Biochemist: The target is FlgA, the flagellar basal body P-ring formation protein from Campylobacter.

Target sequence: MKIIFLILFTLLNFSQASNLELVKIALEKEFKNNFPKIIISQIDLKAKSLPKDFEQYTLLRIANGRFNQAQGFLRAEFKTPQNIQKNIFFRYFIQANLEVLKSQRIIKKGDKLKPFDYKNVLIDFNKVPLNALTLDDANNLTAKSNINKNRILKTNMFKITALIHKNDPIIGVLSEGNVDVLIELIALQNGNMGEKIRAKNKEGKVMQGIIIGKNRMILQ

Starting binder: SKEMSEAQELLLEQFESLLIRQGLAEEPEMQEAVEYLKENPDMSLEEKKKFLDKVNDIVIKKIDLDEYDLKLFQKELKDIYEDVKEFEQQ

Computed backbone of the complex, before any changes:
Amino acid sequence: MKIIFLILFTLLNFSQASNLELVKIALEKEFKNNFPKIIISQIDLKAKSLPKDFEQYTLLRIANGRFNQAQGFLRAEFKTPQNIQKNIFFRYFIQANLEVLKSQRIIKKGDKLKPFDYKNVLIDFNKVPLNALTLDDANNLTAKSNINKNRILKTNMFKITALIHKNDPIIGVLSEGNVDVLIELIALQNGNMGEKIRAKNKEGKVMQGIIIGKNRMILQ
Amino acid sequence: SKEMSEAQELLLEQFESLLIRQGLAEEPEMQEAVEYLKENPDMSLEEKKKFLDKVNDIVIKKIDLDEYDLKLFQKELKDIYEDVKEFEQQ
């Protein structure tokens, strides 16, 4: 009896979320899509005015603004009880932190970035550099210059170490269902994982493919 | 400030955030730009565009950003303008 009542009470409270809370939930989802490691502690919304029947509106979506700064605006698209679409604009403000990389030792010019060179730190989102380096992007990087200890790492401090160099012998993979055809190629461009490059076969025919490894690309 | 329009507040907030995140918040010319926005609290959209164009010119001529950081700054200025424009046209 008590357990069933508690579960029902919890479900009823969940179903009573205000339309402002629904907009905040949608906004949080947009930020987590853009920054999977973001930790949001507070969201504030402001509007000039709200309709008297605002809580009877149904939220359809929020407009896809950039959602990459701690403050901005959004367009919330609603349907009224009369089945009319209506937009309401909000100013938004978030308090959040983001995990980024910080050097924990000197990184010399020309060195490949290694796991012991950095630590993952949680920084106020308002203070995170626009091109801050995250753990997901820390592979295949070479320092362009000396980087002192305790620096927030940024993507422009590094060049991508090329996995394939121009004139390298490489293997092109052409997939047909369950069968892969392997073609010997010579790279015509430098490139890294996931980049599209040109290559030629032994007859000089030019092909394009996406790099999937040190000596491999998937032909397009 | 107490007369500042909502669109001007959006511009100021996003511009200040951009300066902080680009490491430009302590540059004297950027501090002057922030004060200009506060002193002119209800600029037209055309005036906002001219302001952002002047900021870009200042950064090119007086602030030594590398090419990557400059392109990033310019993209963000354009995006701020488009956000403010959309907000005003509601």

Structural biologist: All the structures and binding effects here come from computation, not measurement.

Biochemist: The first variant is E6F. In helix 1, the binder's E6 only grazes the target's K48 and R91. What is the predicted consequence?

Structural biologist: Reduced binding. F6 rests against the target's K46, A47 and R91, but that packing may not repay the loss of an acid beside basic residues.

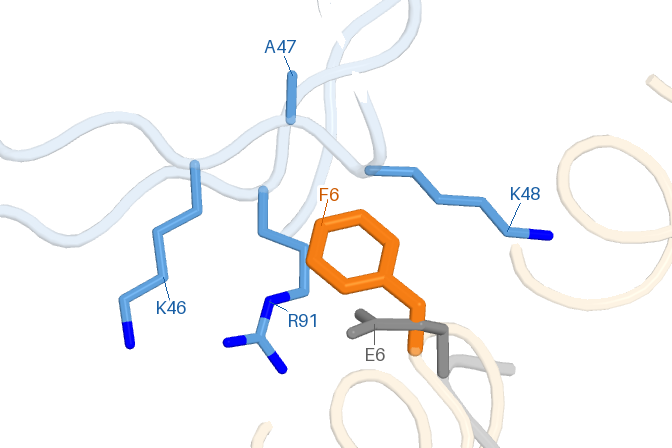
E6F near the target's K46, A47, K48 and R91, with the old side chain gray, the new one orange and target residues blue. Each close-up shows one of several predicted models, with close polar atoms joined by dashes; the text goes by what most predictions agree on, which may be fewer bonds.

Biochemist: Which direction does binding move if that same glutamate becomes leucine, E6L?

Structural biologist: Downward, in the prediction. L6 lies against the target's K48. Like phenylalanine, it offers this charged patch no polar partner, which may be the problem.

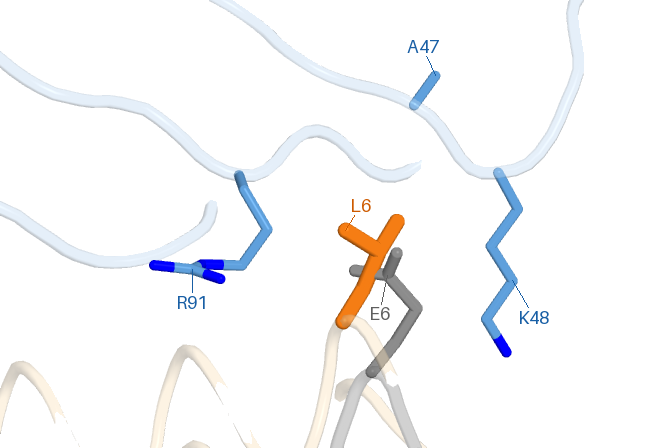
E6L with the target's A47, K48 and R91.

Biochemist: The binder's R21 hydrogen-bonds to the target backbone at N68 and V128 and touches L130. Its D83, in helix 4, pairs with R66 and touches F73. Any benefit from R21S/D83Q?

Structural biologist: None; it's a large predicted liability. No reliable binding arrangement emerges, so new contacts are unknown. Serine lacks arginine's reach and glutamine lacks aspartate's charge, and either loss could be responsible.

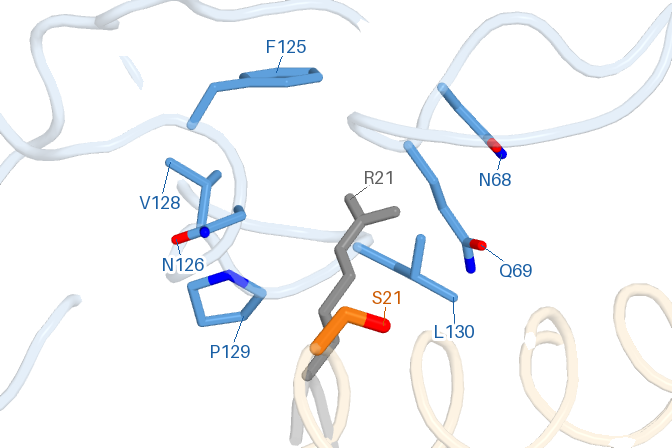
R21S with the target's N68, V128, L130 and their neighbours.

Biochemist: The binder's E13 forms a salt bridge with the target's R91 and touches F93, while its D79 leans on R66. Would E13D/D79F tighten or loosen the grip?

Structural biologist: Neither, the prediction says. D13 keeps the bridge and trades F93 for Q71, and F79 still leans on R66. Both edits could be neutral, or they could cancel. We stay with the starting binder.

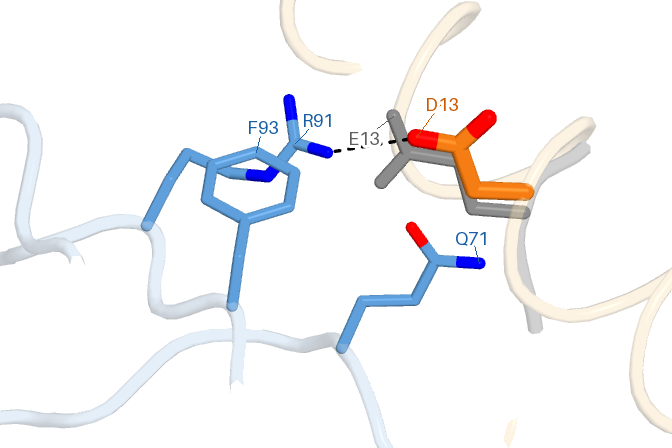
E13D with the target's Q71, R91 and F93.

Biochemist: Next is K38E/Y68E. The binder's K38, in helix 2, has no lasting target contact, and its Y68, in helix 4, lies against N131 and N156. Does this variant bind more tightly?

Structural biologist: Yes, it is predicted to, and it becomes the working design. E68 stays against N156 and forms a salt bridge with the target's K144, while E38 remains out of contact. The bridge is a plausible cause, but neither edit is tested alone.

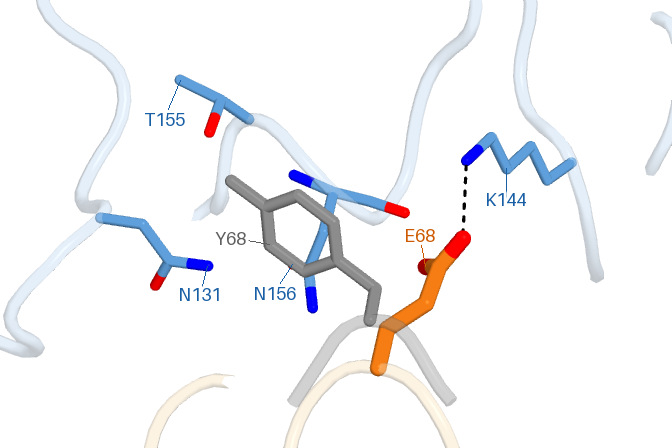
Y68E with the target's N131, K144, T155 and N156.

Biochemist: Now E13D alone, where the binder's E13 pairs with the target's R91. Is the interaction likely to be reinforced?

Structural biologist: Yes, reinforced in the model, so D13 joins the working design. It keeps the R91 bridge and adds packing and a backbone hydrogen bond with Q71. The binder's E6 also gains bridges to K46 and R91, and its E9 gains one to K46. The shorter acid may let helix 1 settle better. D79F could have masked that earlier, though the background differed too.

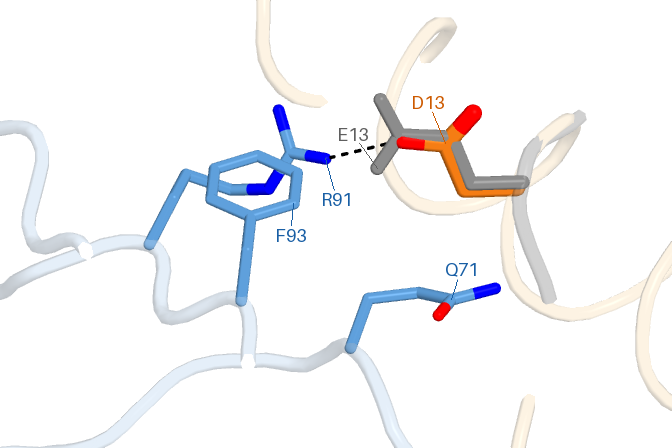
E13D with the target's Q71, R91 and F93.

Biochemist: Then comes E6Y/E76F. The binder's E6 now bridges to K46 and R91. Its E76, in helix 4, bridges to R66, hydrogen-bonds to Q69 and touches L130. How would you summarise the effect?

Structural biologist: Weaker predicted binding. Y6 lies against the target's K48 and R91, and F76 against N68, Q69 and L130. Both positions exchange charge pairing for aromatic packing, probably a poor trade, though I can't divide the blame.

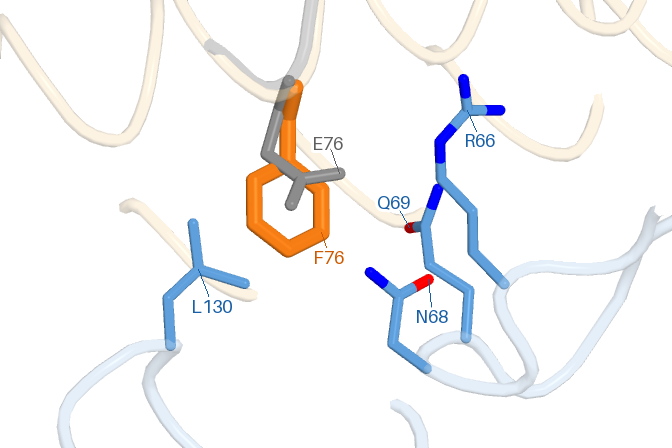
E76F with the target's R66, N68, Q69 and L130.

Biochemist: The binder's last residue, Q90, touches the target's F89. Which way does binding move with Q90N?

Structural biologist: Nowhere; the prediction stays about flat. The shorter amide still reaches F89, and although the binder's E9 loses its K46 bridge, there is no evident cost. The working design stands.

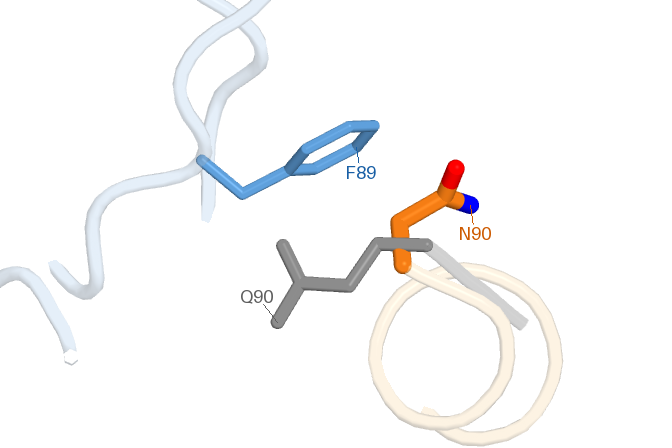
Q90N with the target's F89.

Biochemist: Any benefit from E9K/Q90N? The binder's E9, in helix 1, bridges to the target's K46 and R91, and Q90 touches F89 as before.

Structural biologist: Yes, a predicted benefit, and both edits enter the working design. Since Q90N alone changes little, E9K is the likely driver. K9 lies against R91, with its positive charge close to both K46 and R91, which should be repulsive, so its own contacts don't explain the gain. Shifts elsewhere might: the binder's E6 now packs against R91, L72 against L130, and F87 makes a backbone hydrogen bond with K48.

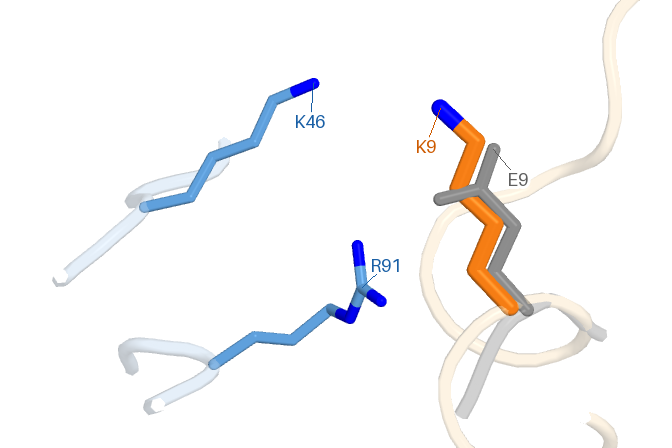
E9K with the target's K46 and R91.

Biochemist: With the binder's K9 against R91 and near K46, would K9R tighten or loosen the grip?

Structural biologist: Loosen it, by the model. R9 hardly reaches R91, and the binder loses E6's packing there and Q14's hydrogen bond to Q69. Positive charge alone seems insufficient; lysine's slimmer tip may fit better.

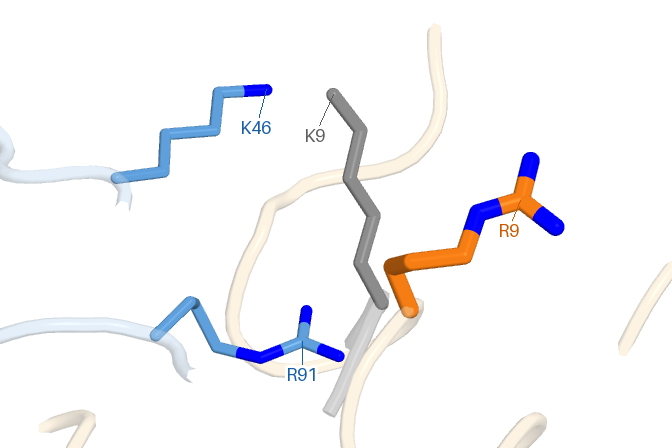
K9R with the target's K46 and R91.

Biochemist: The binder's E6 now both packs and pairs with K46 and R91. Does E6I bind more tightly than the working design?

Structural biologist: No, it is predicted to bind far less tightly. I6 touches only the target's K48. The salt bridges vanish, as do distant hydrogen bonds from the binder's D66 to N156 and D69 to N131. Losing this polar anchor may shift the whole binder.

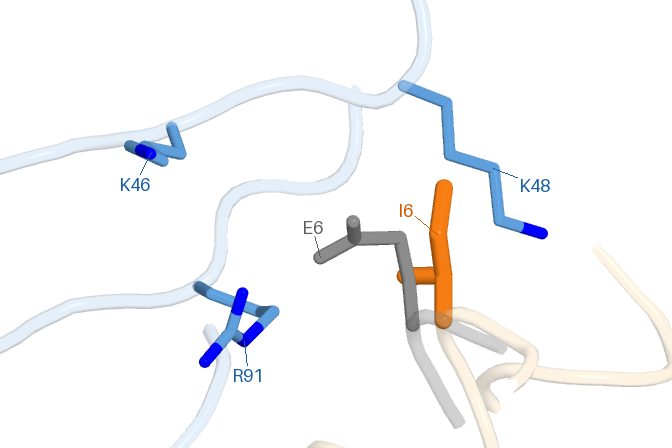
E6I with the target's K46, K48 and R91.

Biochemist: The binder's I20 rests on the target's K127, and its L72, in helix 4, on L130 and N131. Is I20V/L72Y likely to reinforce the interaction?

Structural biologist: No, it is expected to undermine it badly. V20 keeps K127, while Y72 leaves L130, hydrogen-bonds to N131 and presses on N156. The binder's D66 and D69 lose hydrogen bonds to N156 and N131, and R21 loses its bond to N68. The bulky ring may displace these partners, though I20V could contribute.

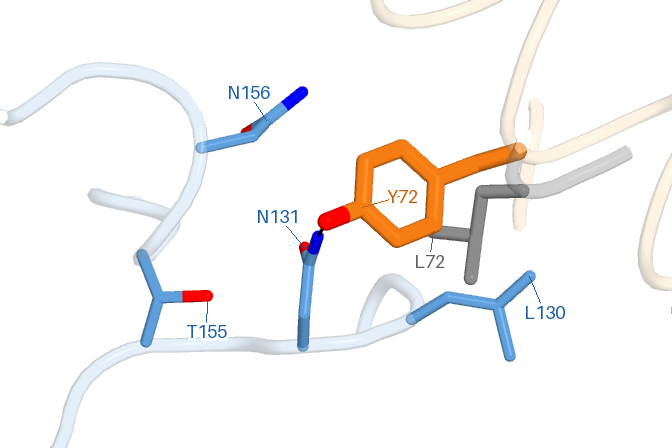
L72Y with the target's L130, N131, T155 and N156.

Biochemist: What is the consequence of E6D/D79F? The binder's E6 engages K46 and R91, and its D79 leans on R66.

Structural biologist: Reduced binding, as modelled. D6 keeps the R91 bridge but loses K46, and F79 stays against R66. Aspartate may be too short here, although removing an acid beside R66 could also cost something.

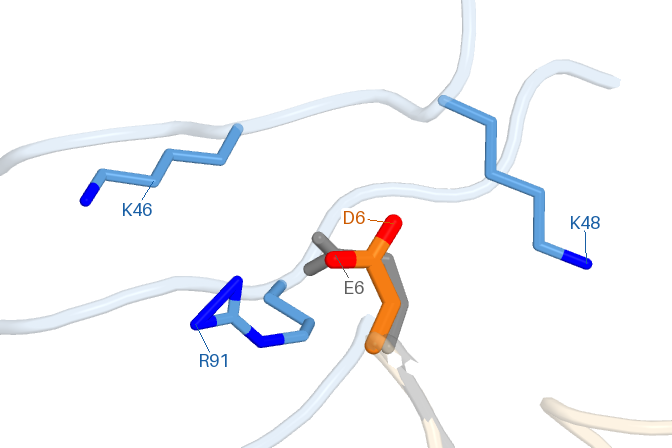
E6D with the target's K46, K48 and R91.

Biochemist: The binder's L18 just brushes the target's L130, and its E68 at this point only rests on N156. Which direction does L18F/E68D take binding?

Structural biologist: Downward, computationally. F18 packs against L130, and D68 keeps N156 and bridges to K144. However, the binder's Q22 loses L130 and its Q14 loses the bond to Q69. The ring might crowd helix 1, but the edits aren't separated, and a K144 bridge evidently guarantees nothing.

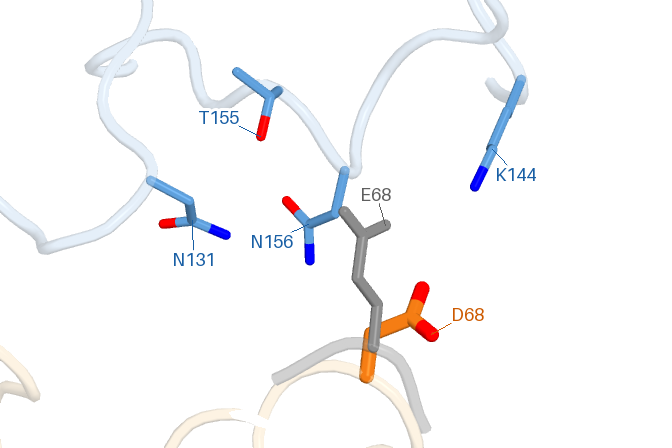
E68D with the target's N131, K144, T155 and N156.

Biochemist: The binder's D13 touches the target's Q71 and pairs with R91. Any benefit from D13I?

Structural biologist: None, and the predicted loss is large. I13 keeps Q71 but cannot form the salt bridge, and the binder's E6 and K9 stop packing against R91. An acid at 13 probably holds that arginine in place for its neighbours.

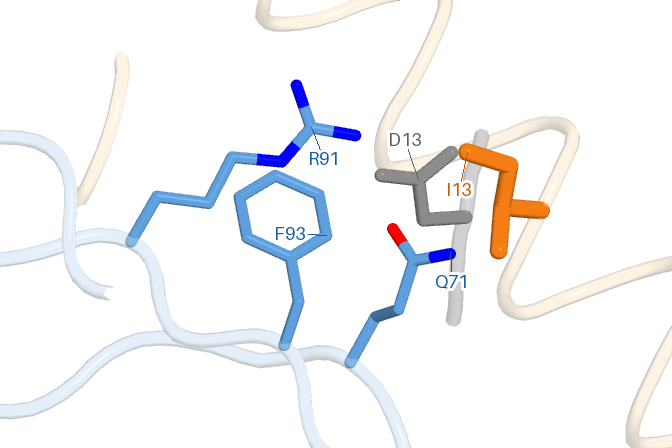
D13I with the target's Q71, R91 and F93.

Biochemist: The binder's D66, in a loop, hydrogen-bonds to the target's N156, and its E76 bridges to R66 and touches L130. Would D66S/E76D tighten or loosen the grip?

Structural biologist: Loosen it greatly, in the prediction. S66 has no stable partner, and D76 loses R66 and scarcely meets L130. The binder's D79 picks up a bridge to R66, without rescuing the variant. Both replacements seem to fall short of their partners, and either could dominate.

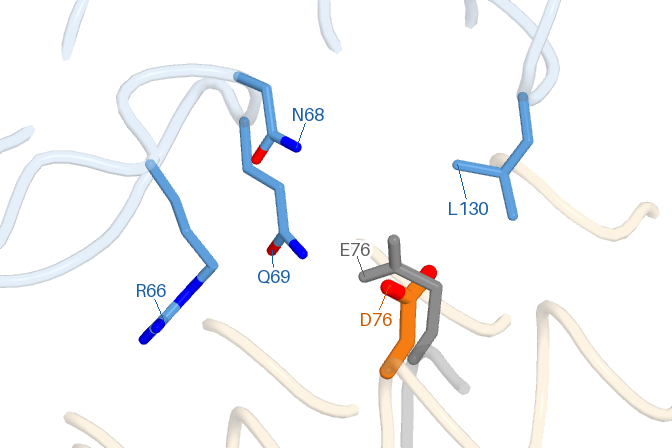
E76D with the target's R66, N68, Q69 and L130.

Biochemist: In E6H/L72I, the binder's E6 starts out paired with K46 and R91, and its L72 against L130 and N131. Does this bind more tightly?

Structural biologist: No, about as tightly by prediction, so it isn't kept. H6 touches K48 and hydrogen-bonds to R91, while I72 preserves leucine's contacts. Position 6 may therefore manage without a negative charge if it stays polar and reaches R91, though the paired edit leaves that uncertain.

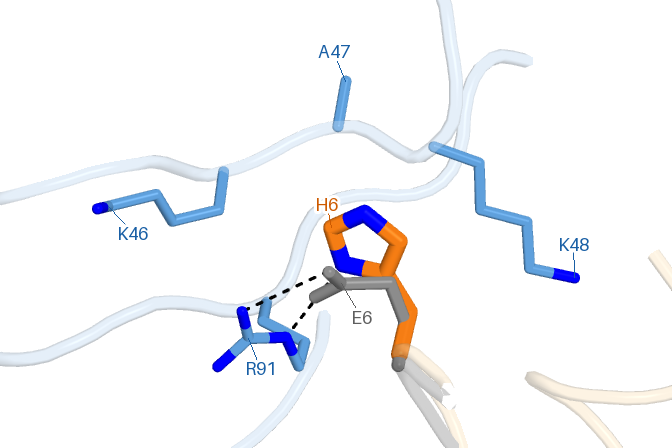
E6H with the target's K46, A47, K48 and R91.

Biochemist: Which design is best overall?

Structural biologist: The one carrying E9K/E13D/K38E/Y68E/Q90N. It is predicted to bind far better than the start, with a confidently modelled interface.

Final binder: SKEMSEAQKLLLDQFESLLIRQGLAEEPEMQEAVEYLEENPDMSLEEKKKFLDKVNDIVIKKIDLDEEDLKLFQKELKDIYEDVKEFEQN

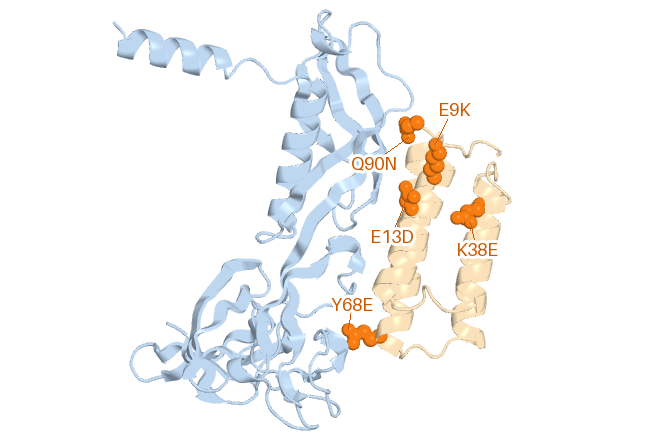
The final complex, with the target pale blue, the binder pale orange and side chains that differ from the start as orange spheres.

Biochemist: So what does this target want from a binder?

Structural biologist: In helix 1, the predictions favor a short acid at 13 for the target's R91, glutamate at 6 for K46 and R91, and, less intuitively, lysine over arginine or glutamate at 9. The binder's L10 covers G72 and F73, and its long R21 reaches the backbone at N68 and V128.

In and just before helix 4, they favor keeping E76 and D83 for the target's R66, D66 and D69 for the polar patch around N156, and leucine or isoleucine at 72 against L130. An acid at 68 comes with a gain. Support for positions 21, 66, 68, 72, 76 and 83 rests on paired edits. The binder's L10 and D69 are untested, as are E86, which pairs with R75, and F87, which packs against F73, F89 and R91.

The predictions argue against hydrophobic replacements at 6 and 13 and, more tentatively, against shortening 21, 66 or 76 or adding rings at 18, 72 or 76. Extra packing seldom appears to repay a lost polar contact on this surface.